Side chains at the interface of a minibinder and the PI3-kinase regulatory subunit

The surface this binder covered ran from a pair of arginines, across a strand bearing leucine, isoleucine and phenylalanine, to loops of mixed polar and greasy character. It belonged to an SH2 domain from the regulatory alpha subunit of phosphatidylinositol 3-kinase.

The target sequence was: GMNNNMSLQNAEWYWGDISREEVNEKLRDTADGTFLVRDASTKMHGDYTLTLRKGGNNKLIKIFHRDGKYGFSDPLTFSSVVELINHYRNESLAQYNPKLDVKLLYPVSKYQQDQVVKED

The binder, a helical protein of 68 residues, started as: QESIEEAYREQEKLKQEAIEKVKSLKSRDEFEDLLEYLVDRLPLSPNLIFRQMKFEDQLEEVFNEIQQ

The predicted pose of the binder on its target:
């Protein structure tokens, strides 16, 4: 609900309304476990899409929102997208698909430019 | 019950269309467009997500074979 919007806007891995071409550029040649979240293309749902690098390909996973809860499958138990994502930073997604035996390891940070300018 | 069966039927129709579509794709970009279309447009229910993910994996295998 309302808590989701404030937390999500501050999450470094949330890119909002970006195109698939931009997502592909950000994930090209990245390691398995690299991920970001964007707004779903369907405007009517208010849902989000997790994009995750696995096996040299981008895996698109819908984040469902119903009755104030978020998740990838029933039952939806997380109170926010941030809580959902943080959970899977430390737990593999294999329960949803054995080919997704990977954690959300490396967020694509919209703040990552800070590392490029650090020289000292 | 009826709404669950209708969603299943709609997903099967879109899956068949995707199987035919993948045969004509010329690039990885076009395949990823198809995947995004399926993820965004399918009336996915959280209780159907496992079947959808398995189908997407199979579709990619077909695409990869055609590209060889």
């Amino acid at each position: 609900g309302m808590n989701n919007n404030m937390s999500l806007q501050n999450a470094e891995w949330y890119w909002g309304d970006i195109s698939r071409e931009e997502v592909n550029e950000k994930l090209r040649d990245t390691a398995d476990g690299t991920f970001l979240v964007r707004d779903a293309s369907t405007k009517m749902h208010g849902d989000y899409t997790l994009t995750l690098r696995k096996g040299g390909n981008n895996k698109l996973i819908k984040i469902f929102h119903r009755d104030g809860k978020y998740g990838f499958s029933d039952p939806l138990t997380f109170s926010s997208v941030v809580e959902l994502i943080n959970h899977y930073r430390n737990e593999s997604l294999a329960q949803y698909n054995p080919k997704l035996d990977v954690k959300l390891l490396y967020p694509v940070s919209k703040y990552q430019q800070d590392q490029v300018v650090k020289e000292d | 019950q009826e709404s669950i069966e209708e969603a299943y039927r709609e997903q099967e129709k879109l899956k068949q269309e995707a199987i035919e579509k993948v045969k004509s794709l010329k690039s990885r970009d076009e395949f990823e467009d198809l995947l995004e279309y399926l993820v965004d447009r399918l009336p996915l229910s959280p209780n159907l997500i496992f079947r959808q993910m398995k189908f997407e994996d199979q579709l990619e295998e077909v695409f990869n074979e055609i590209q060889q």

Its second helix faced the target's R20, R38 and S41. A loop then crossed the target's F64, and the third helix lay against target residues Y96 to L100. Every structure and every change in binding here came from computation, with nothing measured. Each design was compared with the parent sequence, meaning the best one up to that point.

Design 1. The predicted affinity of the R28M variant, set against the parent sequence, came out behind. In the binder's second helix, R28 had rested against the target's N57 and hydrogen bonded to it. Methionine keeps much of the length but cannot donate that bond, which may have mattered. The variant had no reliable placement on the target, so its new contacts were unknown.

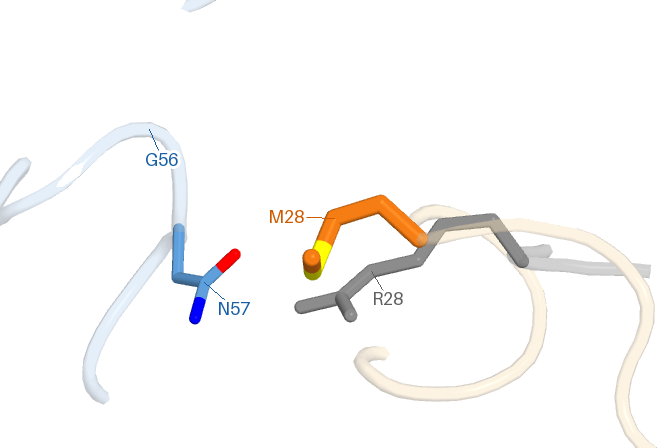
The R28M swap beside target G56 and N57, with the old side chain gray, the new one orange and target residues blue. Each close-up shows one of several predicted models, with close polar atoms joined by dashes; the description keeps to bonds found in a majority of the models.

Design 2. With E32R, modelled binding suffered. The binder's E32, a turn further along that helix, had only grazed the target's R20, N24 and N58. The swap put a positive charge near R20, so repulsion was a plausible cause, although the complex was too uncertain to show it.

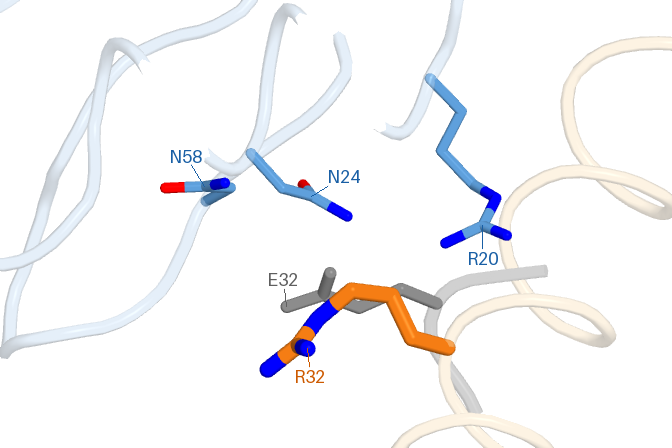
The E32R swap with target R20, N24 and N58.

Design 3. For E32Q, the prediction was essentially unaltered binding. Where glutamate had made only glancing contact, glutamine settled against the target's N24 and hydrogen bonded to the backbone of N58. Meanwhile, binder R28 stopped packing on target N57, and binder L44 on target F64. Gains and losses may have cancelled, and the parent sequence stayed.

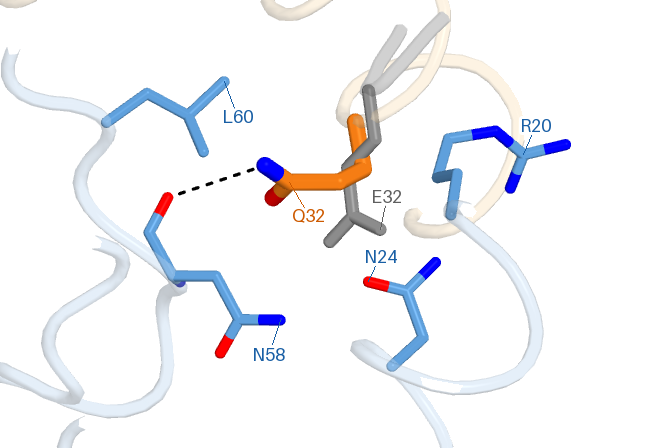
The E32Q swap with target R20, N24, N58 and L60.

Design 4. The variant carrying P46L and V62I was predicted to bind better than the parent sequence. The binder's loop residue P46 had lain against target F64, S73, D74 and L76, yet leucine found no lasting contact. Binder position 62, in the third helix, had none before or after.

The whole binder shifted. Its D29 backbone gained a hydrogen bond to target R20, and its D40 reached the backbone of target S41 and the side of T42. Binder R28 left target N57, and binder I49 left target S73. The new seating may have supplied the gain, but neither swap could be credited alone. Both were carried forward.

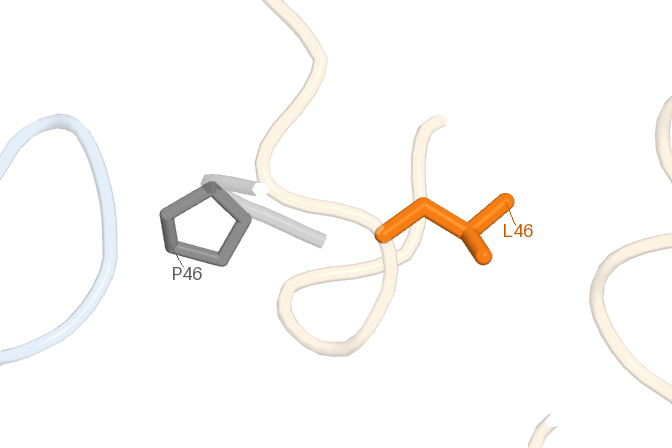
The P46L swap, with the old binder laid onto the new pose and no target residue close enough to draw.

Design 5. Judged against this new parent sequence, the P43A variant's predicted hold was far looser. The binder's P43 had only brushed target F64, so contacts did not explain the size of the loss, and the variant could not be placed with confidence. Proline restricts the backbone, and here it may have held the loop in shape.

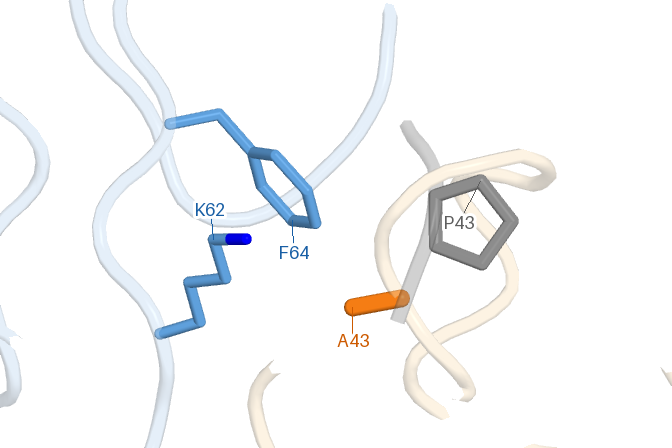
The P43A swap with target K62 and F64.

Design 6. Together, D33R and E36K were expected to lower affinity sharply. On the binder's second helix, D33 had formed a salt bridge with target R20, while E36 bridged to R38 and leaned on L60. No dependable pose emerged for the variant. Facing two arginines with two positive charges probably turned attraction into repulsion, though the share of each swap was unknown.

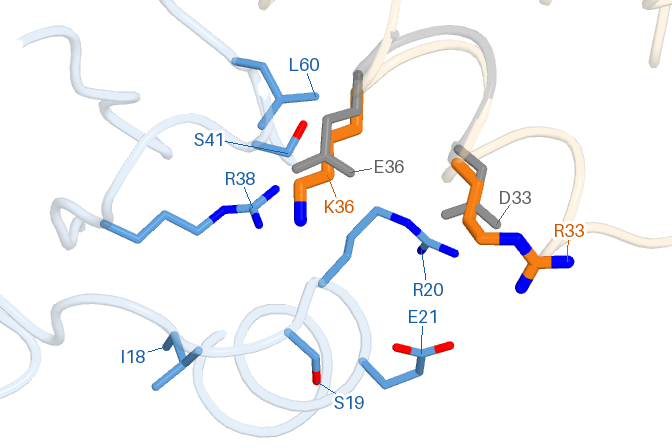
E36K and D33R laid onto the earlier design's pose, near target R20, R38, S41 and L60.

Design 7. The computed affinity of the L44P variant came out far behind. Since the shift, the binder's loop residue L44 had been touching target F64, R66, S73, D74 and L76. Proline kept only F64 and D74, and the backbone of binder L42 lost its hydrogen bond to target K62. The short ring probably both underfilled the patch and bent the loop.

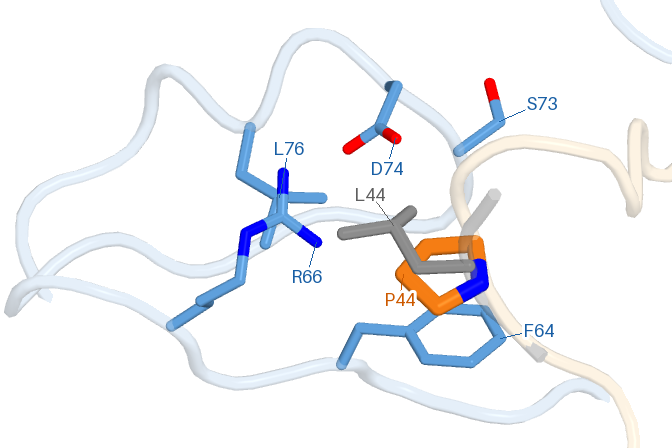
The L44P swap with target F64, R66, S73, D74 and L76.

Design 8. As for S45T, predicted binding declined. The binder's S45 had no regular partner on the target, and threonine merely skimmed target D74. These contacts offered little explanation. A side chain that branches next to the backbone may have been awkward in this loop.

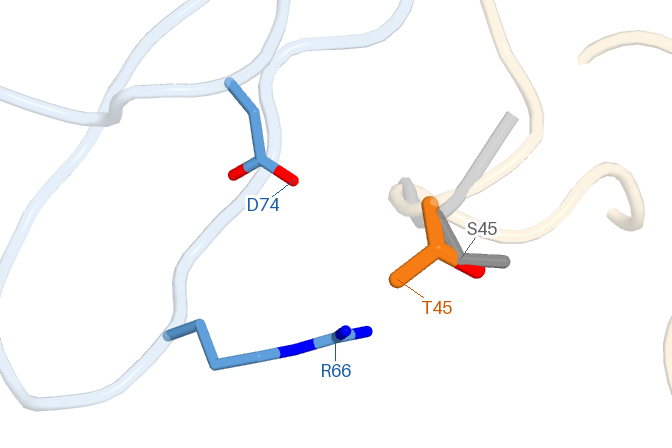
The S45T swap with target R66 and D74.

Design 9. The prediction for E36L was severely impaired binding. Leucine could in principle have packed on target L60, as the binder's glutamate had, but it could not form the salt bridge to target R38. The variant's position on the target was left unresolved. This single swap suggested that losing the acid was costly even when no positive charge replaced it.

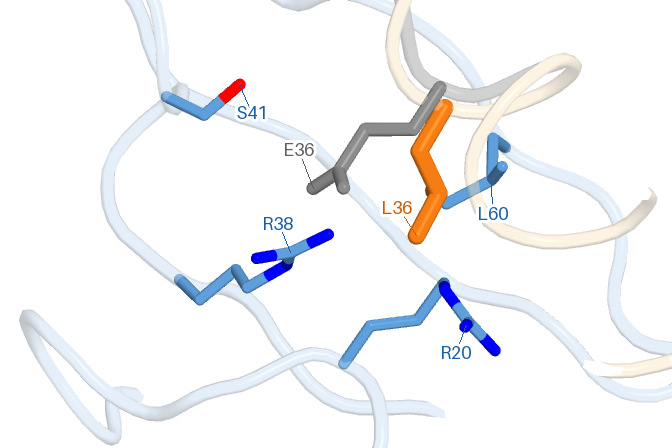
E36L laid onto the earlier design's pose, with target R20, R38, S41 and L60.

Design 10. The M53W variant was compared with the parent sequence, and its modelled binding was judged worse. From the binder's third helix, M53 had nestled against target K59, N97 and L100. Tryptophan kept only the last two, and binder D40 lost its hydrogen bonds to target S41. The rigid ring may have nudged the binder out of place where flexible methionine could adapt.

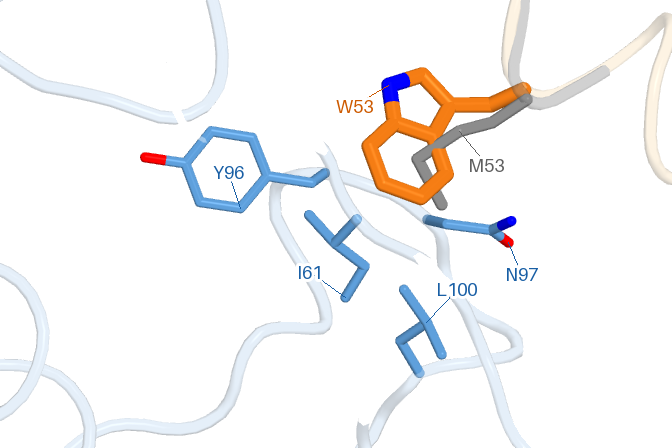
The M53W swap, with the old binder laid onto the new pose, near target I61, Y96, N97 and L100.

Design 11. The F50L variant's computed hold on the target was looser. The binder's F50, also in the third helix, had packed against target N97, whereas leucine only grazed Y96, N97 and P98. Leucine apparently gave up that packing without offering any polar interaction in return.

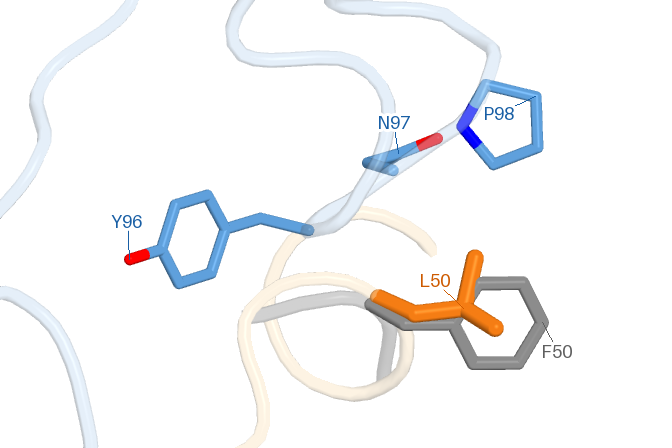
The F50L swap with target Y96, N97 and P98.

Design 12. According to the predictions, L44Y with I49V probably lowered affinity. In the binder's loop, tyrosine kept target F64, R66 and D74 but lost S73 and L76. In the third helix, valine stayed against target Y96, as isoleucine had, and added a hydrogen bond from its backbone to N97. A poorer fit of the flat ring was a reasonable guess, but the swaps were not separated.

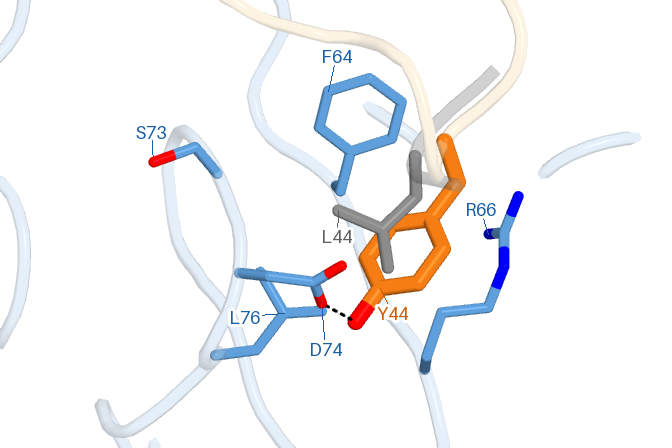
The L44Y swap with target F64, R66, S73, D74 and L76.

Design 13. The predicted affinity of the N47D variant fell far behind that of the parent sequence. The binder's loop residue N47 had made only faint contact with target S73, and the variant had no trustworthy pose. Aspartate is nearly the same shape, so its charge was the likelier cause, perhaps through repulsion from the target's nearby D74.

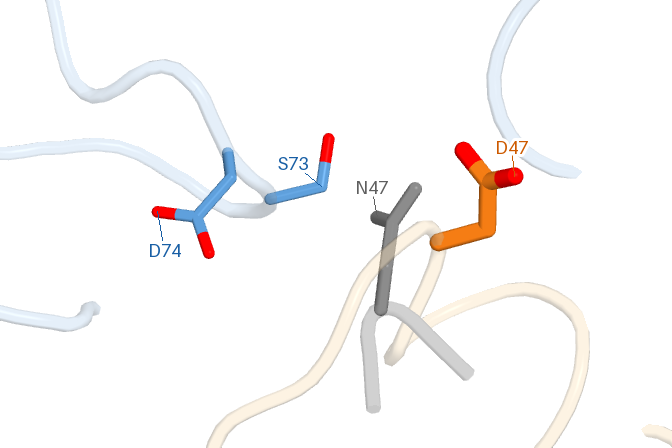
The N47D swap with target S73 and D74.

Design 14. With E32Y, computed binding suffered. In the shifted pose, the binder's E32 had a salt bridge to target R20 and a hydrogen bond to N24. Tyrosine instead lay against target N24, N57 and N58, hydrogen bonding to N57 and the N58 backbone. Binder N47, F50 and M53 gained contacts too.

However, binder D29 lost its backbone bond to target R20, binder D40 left target T42, and binder D57 lost its salt bridge to target K99. Glutamine had been tolerated at position 32 before the salt bridge formed, so the loss may have reflected the newer pose as well as tyrosine's bulk.

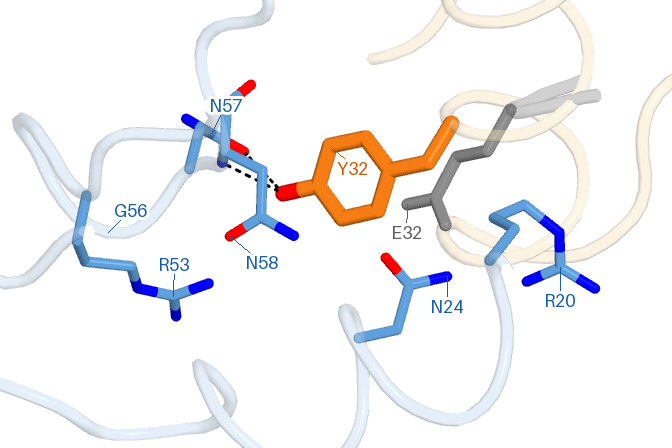
The E32Y swap with target R20, N24, N57 and N58.

Design 15. For D40E with F50N, the prediction was improved binding. The binder's D40 had already hydrogen bonded to the side chain and backbone of target S41. The longer glutamate kept those bonds, added one to the T42 backbone, and packed on A40 and S41 in place of S41 and T42. At binder position 50, asparagine replaced packing on target N97 with a hydrogen bond. Either change could have helped, and both entered the parent sequence.

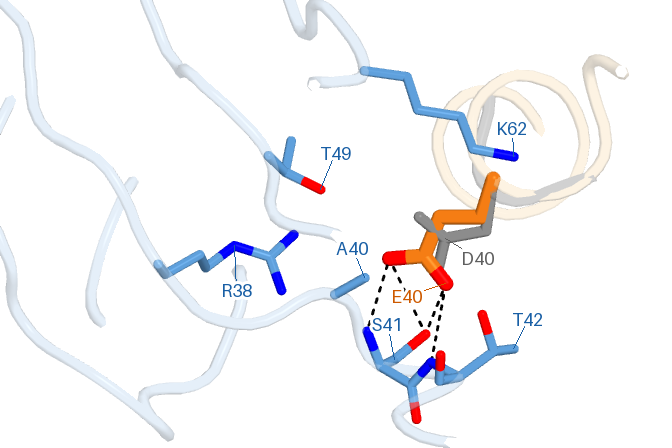
The D40E swap with target R38, A40, S41, T42 and K62.

Design 16. The variant with D29S and N50S was predicted to bind about as well as the parent sequence. At binder position 29, serine traded a salt bridge to target R20 for a hydrogen bond and kept the backbone bond. At position 50, serine touched target N97 without asparagine's hydrogen bond. Binder L42 and N47 gained packing on target F64, which may have compensated. Neither swap was kept.

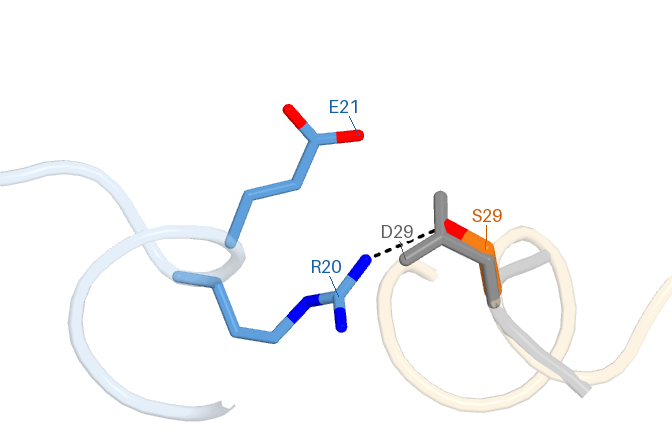
The D29S swap with target R20 and E21.

Design 17. The E40T variant's modelled hold was looser. Threonine lost all of the binder glutamate's contacts with target A40, S41 and T42, leaving only the bond from its own backbone to target K62. Both aspartate and glutamate had engaged that target loop, which suggested that threonine lacked the reach and the carboxylate to do so.

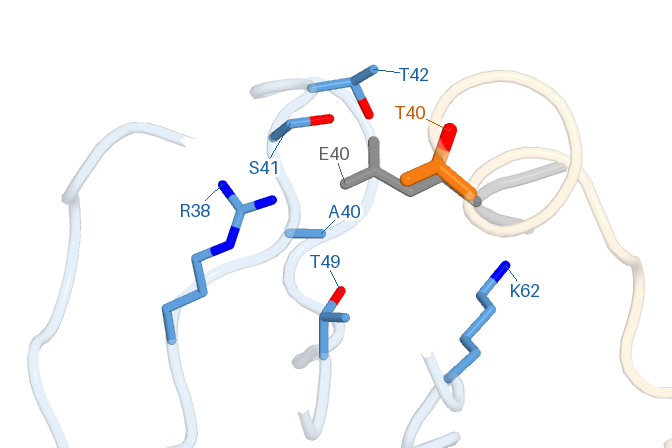
The E40T swap with target A40, S41, T42 and K62.

Design 18. L46P was predicted to boost affinity greatly. Where the binder's leucine had no stable contact, the restored proline packed on target D74, and neighbouring S45 formed a backbone-to-backbone hydrogen bond with that same residue. Binder V39 gained target I61, and binder Q52 bonded to the backbone of target L60. Binder E32 lost packing on target R20, and binder L42 its bond to target K62.

Proline probably stiffened the loop in a suitable shape, and the swap was kept. This cast doubt on leucine's part in the gain of design 4, although the surrounding sequence had changed since then.

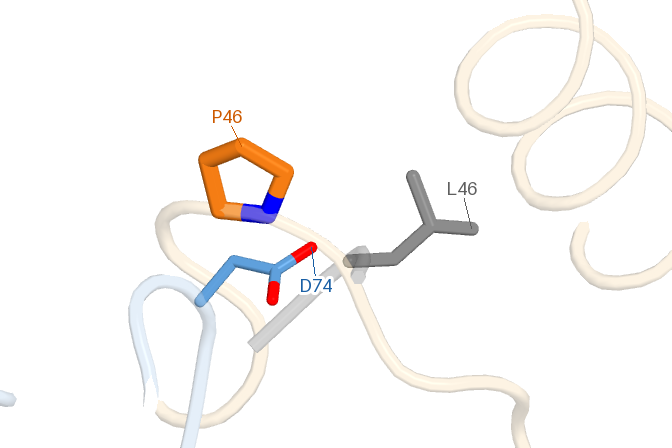
The L46P swap beside target D74, with the old binder laid onto the new pose.

Design 19. The predicted affinity of the variant with V39I and L44I came out behind. In the binder's second helix, V39 had rested on target L60, I61 and K62, while isoleucine touched only L60. In the loop, I44 kept leucine's contacts with target F64, S73, D74 and L76. The visible loss was at position 39, but a cost from isoleucine's branching at 44 could not be excluded.

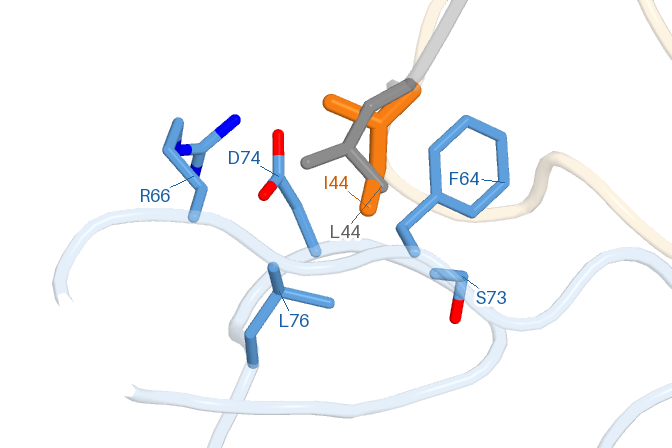
The L44I swap with target F64, R66, S73, D74 and L76.

The best sequence overall was design 18, predicted to bind far better than the start. It carried D40E, F50N and V62I, with the original proline back at position 46, and its modelled interface was a confident one.

The final sequence was: QESIEEAYREQEKLKQEAIEKVKSLKSRDEFEDLLEYLVERLPLSPNLINRQMKFEDQLEEIFNEIQQ

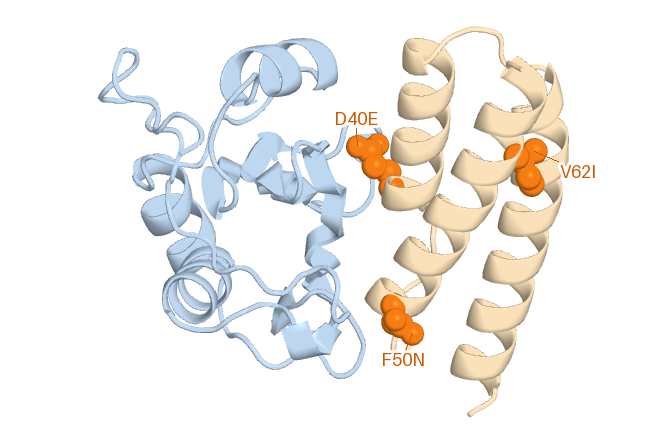
The final complex, with the target pale blue, the binder pale orange and the side chains that differ from the start as orange spheres.

What, then, did this target want? The predictions favored an acidic face on the binder's second helix. Binder D29, E32, D33 and E36 all formed salt bridges with target R20, and E36 also reached R38. The evidence was strongest for E36, while D29, which lay near the like charge of target E21, appeared replaceable in one paired swap. Binder E40 supplied a carboxylate for the target's S41 and T42 loop, and the compact V39 fitted against target L60 to K62.

In the binder's loop, the predictions favored prolines at 43 and 46, serine at 45, and leucine at 44 against target F64 and L76. Along the third helix, binder L48 covered target F64, I49 met target F72 and Y96, and flexible M53 lay on target L100. Polar partners completed that face: binder N50 for target N97, binder Q52 for the target's L60 backbone, and binder D57 for target K99. Several of these positions were never varied alone.

The predictions argued against positive charge facing the target's arginines, losing the acid at binder position 36 or 40, and adding an acid at 47. They also disfavored large rings at 32 and 53, leucine at 50, and changes likely to reshape the loop, even at residues that scarcely touched the target.